Student: The target is the plasmid stabilization system protein from Pseudomonadota: MSRVRFTSSAEADLLELWLTIAEENLVAADELLDTIQSTVSLLDSQPEMGRARPELADRLRSIPTRTPYIIFYLPDAGGLLVVRVLHHARDIDAEYFS

The starting nanobody, numbered sequentially along its chain, is: QVQLVESGGGLVQAGGSLRLSCAASGRTISDFAMGWFRQAQGKEREFVATISRNGGSTYYTNSVKGRFTISRDDATNTVYLQMNSLKPEDTAIYYCAAVESSLGFLPPRFFLEGYWGQGTQVTVSS

A model of the two together, with the target as the first chain:
């Protein structure tokens, strides 16, 4: 069984994205998290499927979701560590991952 | 496969404080988001507070913000709810809940399919 973990920054990203939507549409906010979870589950079975992002951080990979958010993660033995979940429209640079 | 037992409830005067504990057994809570819910007589169960798997994110219903604090101690497999400035409308049975998830943070609706304790009664008199 692969084990997915989240950094504190990634947990805060999930809370913030949910809060942004939930005031207006609670169902949509919950569905967005369900969709992200589906992508995490797929990634858990195939941790190398995301795009390598060495320009952002060593060993970092990213994968888009069917939402406006991109998952940034590090593969590790038997699992993966999600380090950020960021909106694709952000100007993402290496300082997000230091 | 995880069992949750709440304790620390009781009768308290308005303005007082109580600390609820939720002891988990069977599995460690390190893989779980944890939450507190409550149900007043004649009303639906409502969300009170949640805490993420690593403890870095907490979320509270508006009526308890600033008065209640959720915390977790994974080393003792226990979750707490510190309740300050209690009001008669806080009177309810308080339930501890746990959800195993690959996401670190979970909003309240996700706890409906999780594990639940038996509840502990909190009564706040005027």
């Amino acid at each position: 069984m692969s084990r997915v973990r989240f950094t504190s920054s990634a947990e805060a990203d999930l809370l913030e994205l949910w809060l942004t939507i939930a005031e207006e549409n609670l169902v949509a906010a919950d569905e967005l998290l369900d969709t992200i979870q589906s992508t995490v589950s797929l990634l858990d079975s195939q941790p190398e499927m995301g795009r390598a992002r060495p320009e952002l951080a060593d060993r970092l990979r990213s994968i888009p979701t069917r939402t406006p958010y991109i998952i940034f993660y590090l593969p590790d033995a038997g699992g993966l560590l999600v380090v950020r979940v960021l909106h694709h429209a952000r100007d993402i640079d290496a300082e997000y991952f230091s | 496969q995880v069992q949750l037992v709440e304790s620390g409830g009781g009768l308290v005067q308005a303005g007082g404080s109580l600390r609820l504990s939720c002891a988990a057994s069977g599995r460690t809570i390190s893989d779980f988001a944890m939450g507190w819910f409550r149900q007043a007589q004649g009303k639906e169960r409502e969300f009170v507070a949640t805490i993420s798997r690593n403890g870095g994110s907490t979320y509270y219903t508006n009526s308890v913000k600033g008065r209640f604090t959720i915390s977790r101690d994974d080393a003792t497999n226990t979750v707490y709810l510190q309740m300050n400035s209690l009001k008669p409308e806080d009177t309810a049975i308080y339930y501890c809940a746990a959800v195993e998830s690959s996401l670190g943070f979970l909003p309240p609706r996700f706890f409906l399919e999780g594990y639940w304790g038996q509840g502990t009664q909190v009564t706040v008199s005027s």

Tutor: All structures here are computed, so every effect on binding is a prediction rather than a measurement.

Student: Does Gly55Asp in the binder reduce binding?

Tutor: Yes, predicted binding falls sharply. Gly55 in CDR2 only grazes the target's Glu11, and with aspartate no reliable bound arrangement emerges. The two acids may repel, or the loop may need glycine's flexibility.

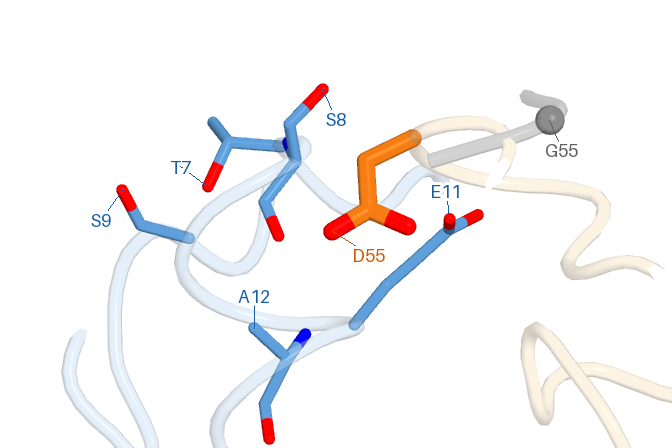
Gly55Asp overlaid on the earlier pose, with the old residue gray, the new one orange, and target residues including Ser8, Glu11 and Ala12 blue. Each close-up shows one of several predicted models, with close polar atoms joined by dashes; the text goes by what most predictions agree on, which may be fewer bonds.

Student: Is Gly104Glu/Pro107Gln a stronger or weaker binder than the start?

Tutor: Much weaker, as modelled. In CDR3, Gly104 lies against the target's Phe6, Glu11 and Leu14 with little contact, while Pro107 rests on its Trp18 and Leu33. The variant cannot be placed confidently. Polar side chains may suit this largely greasy surface poorly, but neither swap can be blamed alone.

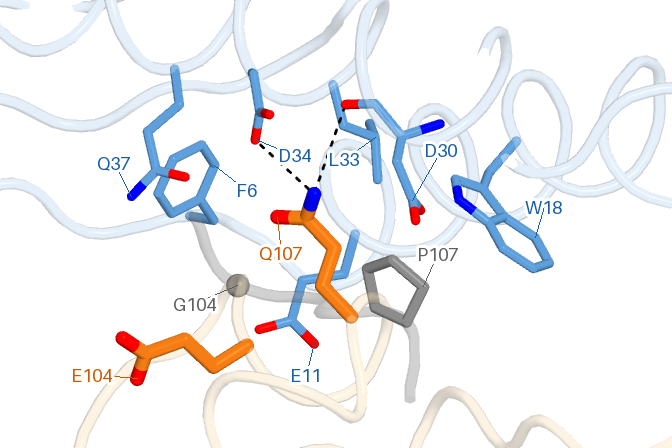
Gly104Glu/Pro107Gln with target residues including Phe6, Glu11, Trp18 and Leu33.

Student: Quick question: does Gly56Trp/Ser57Val improve binding?

Tutor: Yes, predicted binding goes up, and this becomes the working design. Both original CDR2 residues hardly reach the target. Now Trp56 leans on its Ser8, and Val57 sits against its Glu11, Ala12 and Leu15. The larger, less polar side chains probably cover more of the helix, though their shares of the gain are unknown.

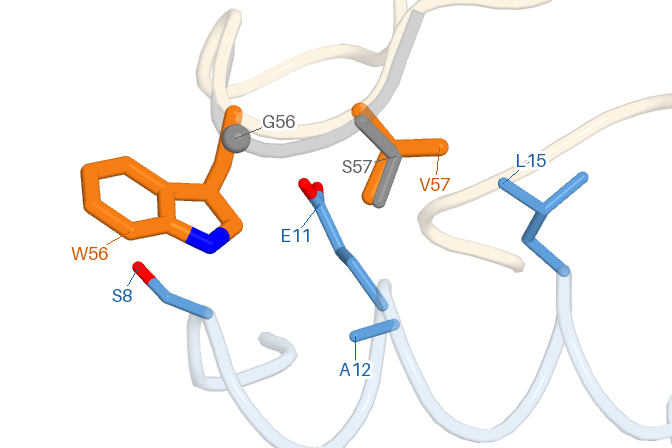
Gly56Trp/Ser57Val with the target's Ser8, Glu11, Ala12 and Leu15.

Student: Where does Trp56His/Leu103Gln land relative to the working design?

Tutor: Far below it in predicted binding. Trp56 meets the target's Ser8, and Leu103 in CDR3 nestles against its Phe6, Leu14 and Gln37. With both replaced, no convincing complex forms. A polar amide among hydrophobic neighbours could be costly, but so could shrinking the tryptophan.

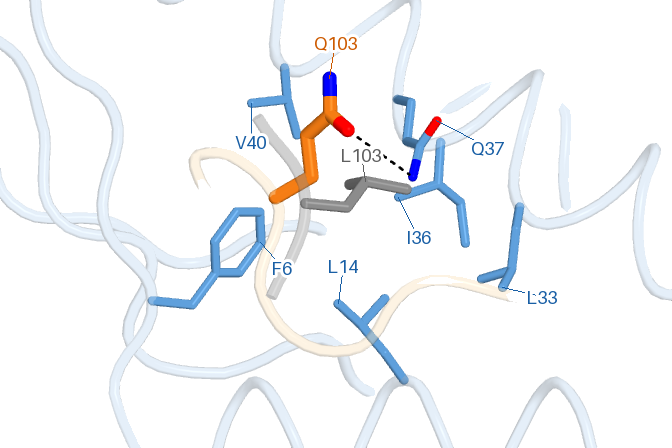
The Leu103Gln swap with target residues including Phe6, Leu14 and Gln37.

Student: Would Leu103Asn be preferred over the working design?

Tutor: No, the working design is predicted to bind far better. This swap alone leaves the docking uncertain. Asparagine is close to leucine in size, which suggests that the target's Phe6 and Leu14 need a nonpolar partner.

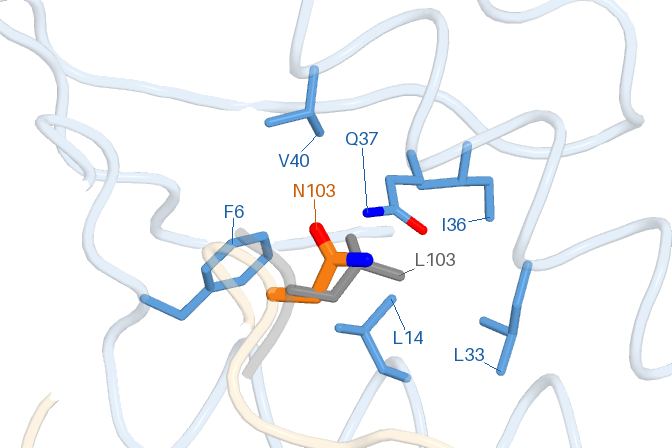
Leu103Asn overlaid on the earlier pose, near the target's Phe6, Leu14 and Gln37.

Student: Does Phe105Arg reduce binding?

Tutor: Yes, severely in the prediction. The binder's Phe105 fills a hydrophobic patch formed by the target's Leu14, Leu15, Trp18 and Leu33. With arginine there is no dependable fit, probably because it would bury a charge where a greasy ring sits.

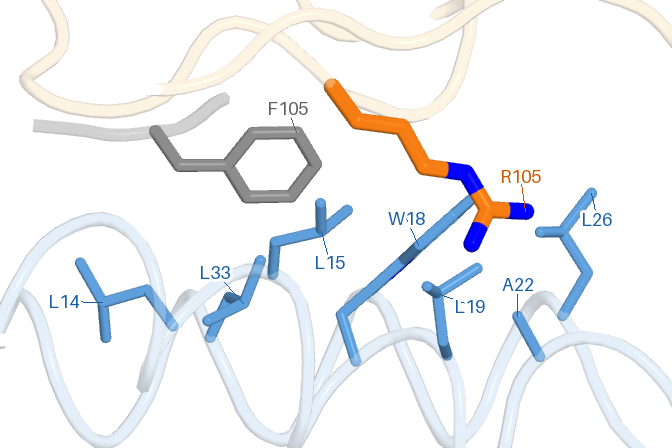
Phe105Arg overlaid on the earlier pose, among the target's Leu14, Leu15, Trp18 and Leu33.

Student: Is Arg53Tyr/Gly104Tyr stronger or weaker than the working design?

Tutor: Far weaker, by prediction. In the working design, Arg53 just brushes the target's Val4 and Glu11, and Gly104 its Phe6, Glu11 and Leu14. The variant has no trustworthy placement. Light contact need not mean spare room, and a ring at 104 may clash, although either swap could be responsible.

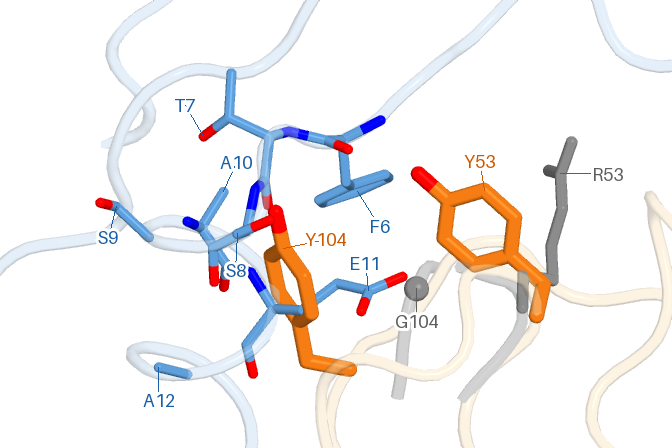
Arg53Tyr/Gly104Tyr overlaid on the earlier pose, along the target's Phe6 through Ala12.

Student: Does Leu103Ser/Phe110Leu make it bind better?

Tutor: No, it is expected to bind much worse, and its position on the target is unresolved. Serine is probably too small and polar to replace leucine against the target's Phe6 and Leu14. Removing the binder's Phe110 ring from the target's Asp30 and Asp34 may add to the loss.

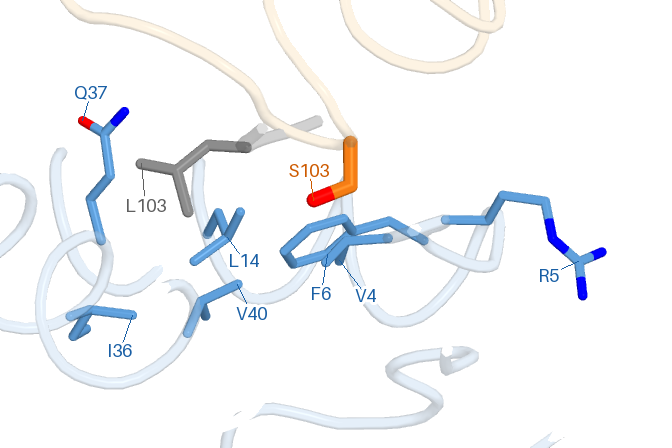
The Leu103Ser swap overlaid on the earlier pose, near the target's Phe6, Leu14 and Gln37.

Student: Where does Leu103Tyr land relative to the working design?

Tutor: Above it in predicted binding, so Tyr103 is carried forward. It keeps contact with the target's Gln37, trades Phe6 and Leu14 for Leu33, and hydrogen bonds to Asp34. Tyrosine plausibly works because it retains nonpolar bulk and adds a polar tip. Elsewhere, the binder's Trp56 gains the target's Glu11 and Pro107 gains its Asp30, while Phe110 loses its Asp34.

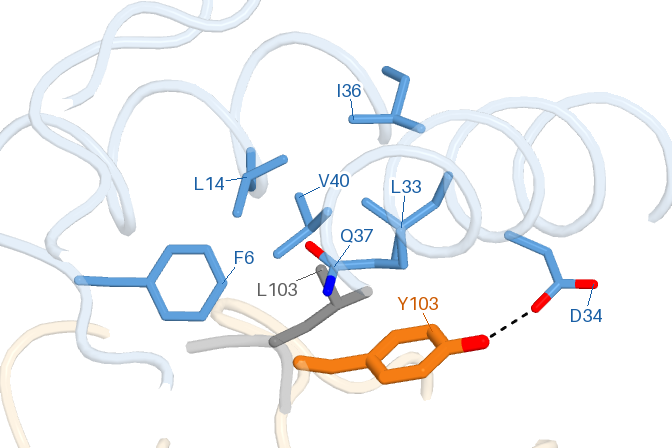
Leu103Tyr with target residues including Phe6, Leu14, Leu33, Asp34 and Gln37.

Student: Would Asp31Ile be preferred for engaging the target?

Tutor: No, the working design binds better in the model. Neither residue at this CDR1 position makes lasting contact with the target. The binder's Phe110 regains the target's Asp34, so the contacts don't explain the decline.

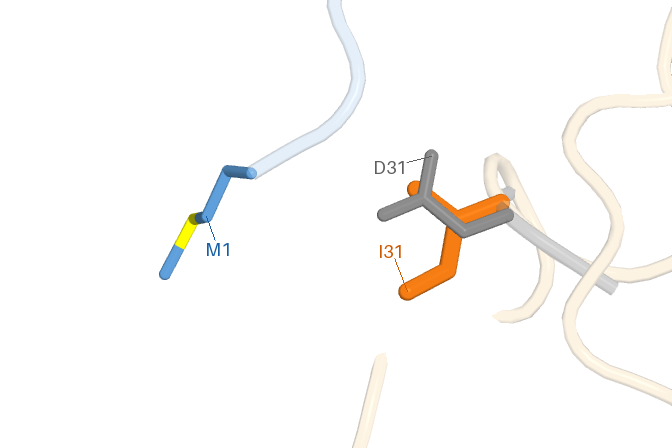
Asp31Ile with the target's Met1.

Student: Does Arg109Phe reduce binding?

Tutor: Yes, the predicted loss is large. Arg109 in CDR3 lies along the target's Leu26 and forms a salt bridge with its Asp30. Phenylalanine cannot pair with that charge, which may be why the variant finds no clear binding mode.

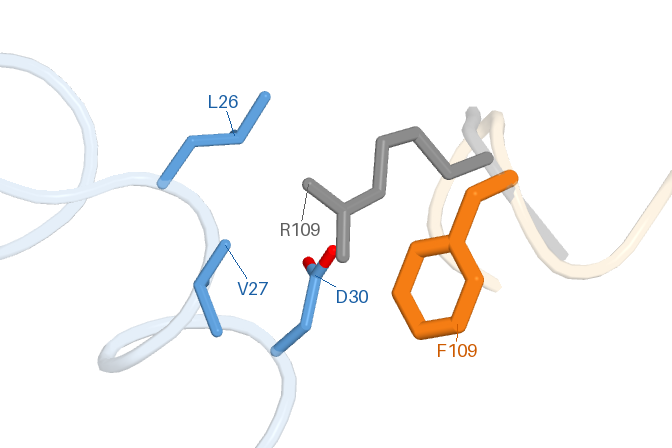
Arg109Phe overlaid on the earlier pose, beside the target's Leu26, Val27 and Asp30.

Student: Is Gly104Ser a stronger or weaker binder?

Tutor: Much weaker, as computed. Where glycine makes only glancing contact, serine presses on the target's Glu11 and hydrogen bonds to it. However, the binder's Tyr103 loses its bond to the target's Asp34, even as Phe110 regains contact there. Perhaps even a small side chain shifts the loop, costing more than the new bond returns.

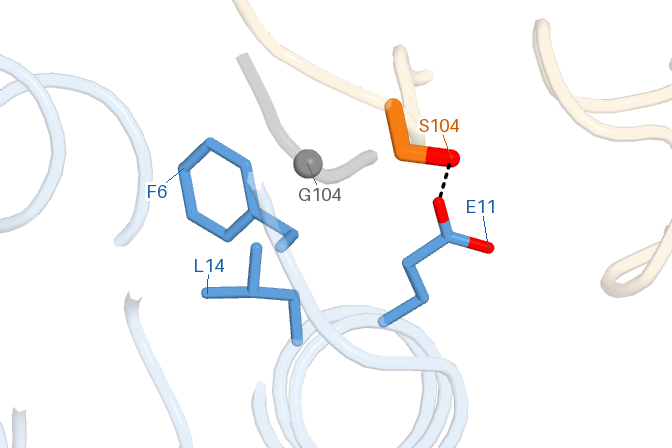
Gly104Ser with the target's Phe6, Glu11 and Leu14.

Student: Does Phe105Tyr/Pro107Val improve binding?

Tutor: No, modelled binding is far worse. Phe105 occupies the patch around the target's Trp18, and Pro107 touches its Trp18, Asp30 and Leu33. The variant yields no credible complex. A buried hydroxyl or the loss of proline's rigidity could explain it, but this design cannot separate them.

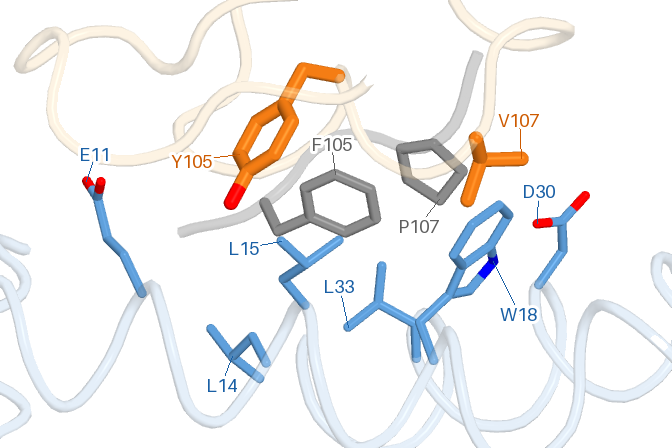
Phe105Tyr/Pro107Val overlaid on the earlier pose, near the target's Leu14, Leu15, Trp18 and Leu33.

Student: Where does Phe110Tyr land?

Tutor: Above the working design in predicted binding, and the swap is kept. Phe110 rests only on the target's Asp30, whereas Tyr110 covers both Asp30 and Asp34 and hydrogen bonds to the latter. The added hydroxyl seems to give that carboxylate a donor without sacrificing the ring.

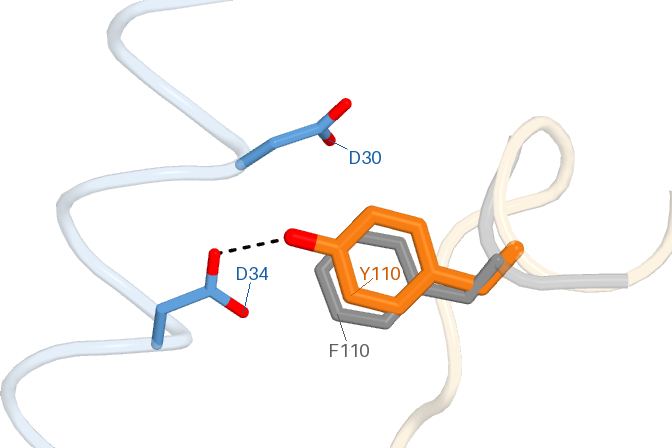
Phe110Tyr with the target's Asp30 and Asp34.

Student: Would Ser52Leu be preferred over that design?

Tutor: No, the prediction strongly favors the working design. Ser52 in CDR2 hydrogen bonds to the target's Glu11, which leucine can only lean against. The binder also loses Arg53's bond to the target's Val4 backbone, Trp56's contact with its Glu11 and Arg109's with its Leu26. The extra bulk may push the interface out of position.

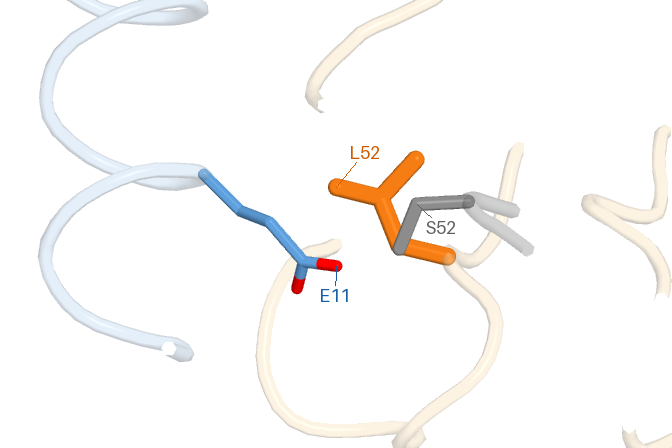
Ser52Leu with the target's Glu11.

Student: Does Tyr110Met reduce binding?

Tutor: Yes, predicted binding drops. Methionine scarcely reaches the target's Asp30 and Asp34, and the hydrogen bond to Asp34 disappears. A flexible, nonpolar chain appears to replace neither the ring nor its hydroxyl, so Tyr110 stays.

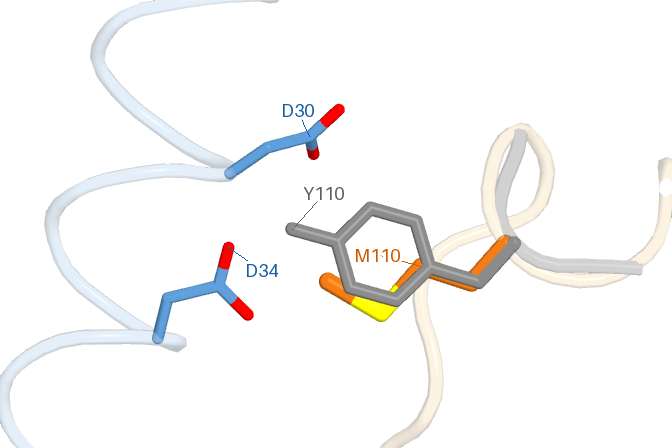
Tyr110Met with the target's Asp30 and Asp34.

Student: Which design is best overall?

Tutor: Gly56Trp/Ser57Val/Leu103Tyr/Phe110Tyr, which is predicted to bind far better than the start and has a confidently modelled interface. Its sequence is: QVQLVESGGGLVQAGGSLRLSCAASGRTISDFAMGWFRQAQGKEREFVATISRNGWVTYYTNSVKGRFTISRDDATNTVYLQMNSLKPEDTAIYYCAAVESSYGFLPPRYFLEGYWGQGTQVTVSS

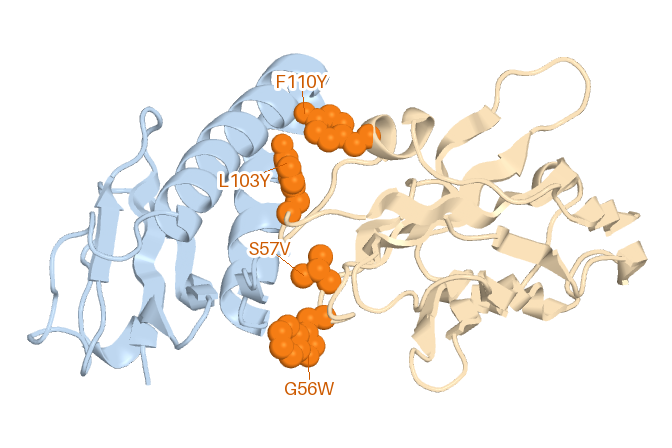
The final complex, with the target pale blue, the binder pale orange and side chains that differ from the start as orange spheres.

Student: What does this target want from a binder?

Tutor: The predictions favor a hydrophobic center with polar partners around it. The binder's Phe105, Pro107, Pro108 and Tyr59 cover the target's Trp18 and nearby leucines. Beside them, Arg109 pairs with the target's Asp30, Ser102 bonds to its Gln37, and tyrosines at 103 and 110 combine ring contact with hydrogen bonds to its Asp34. In CDR2, the small polar Ser52 and Asn54 bond to the target's Glu11, while Trp56 and Val57 together extend coverage of that helix.

They disfavor small or amide-bearing polar residues at binder position 103, a charge at 105, losing the positive charge at 109, losing the ring at 110 and greasy bulk at 52. They also favor keeping glycine at 55 and especially 104, where a new hydrogen bond is no guarantee of better predicted binding.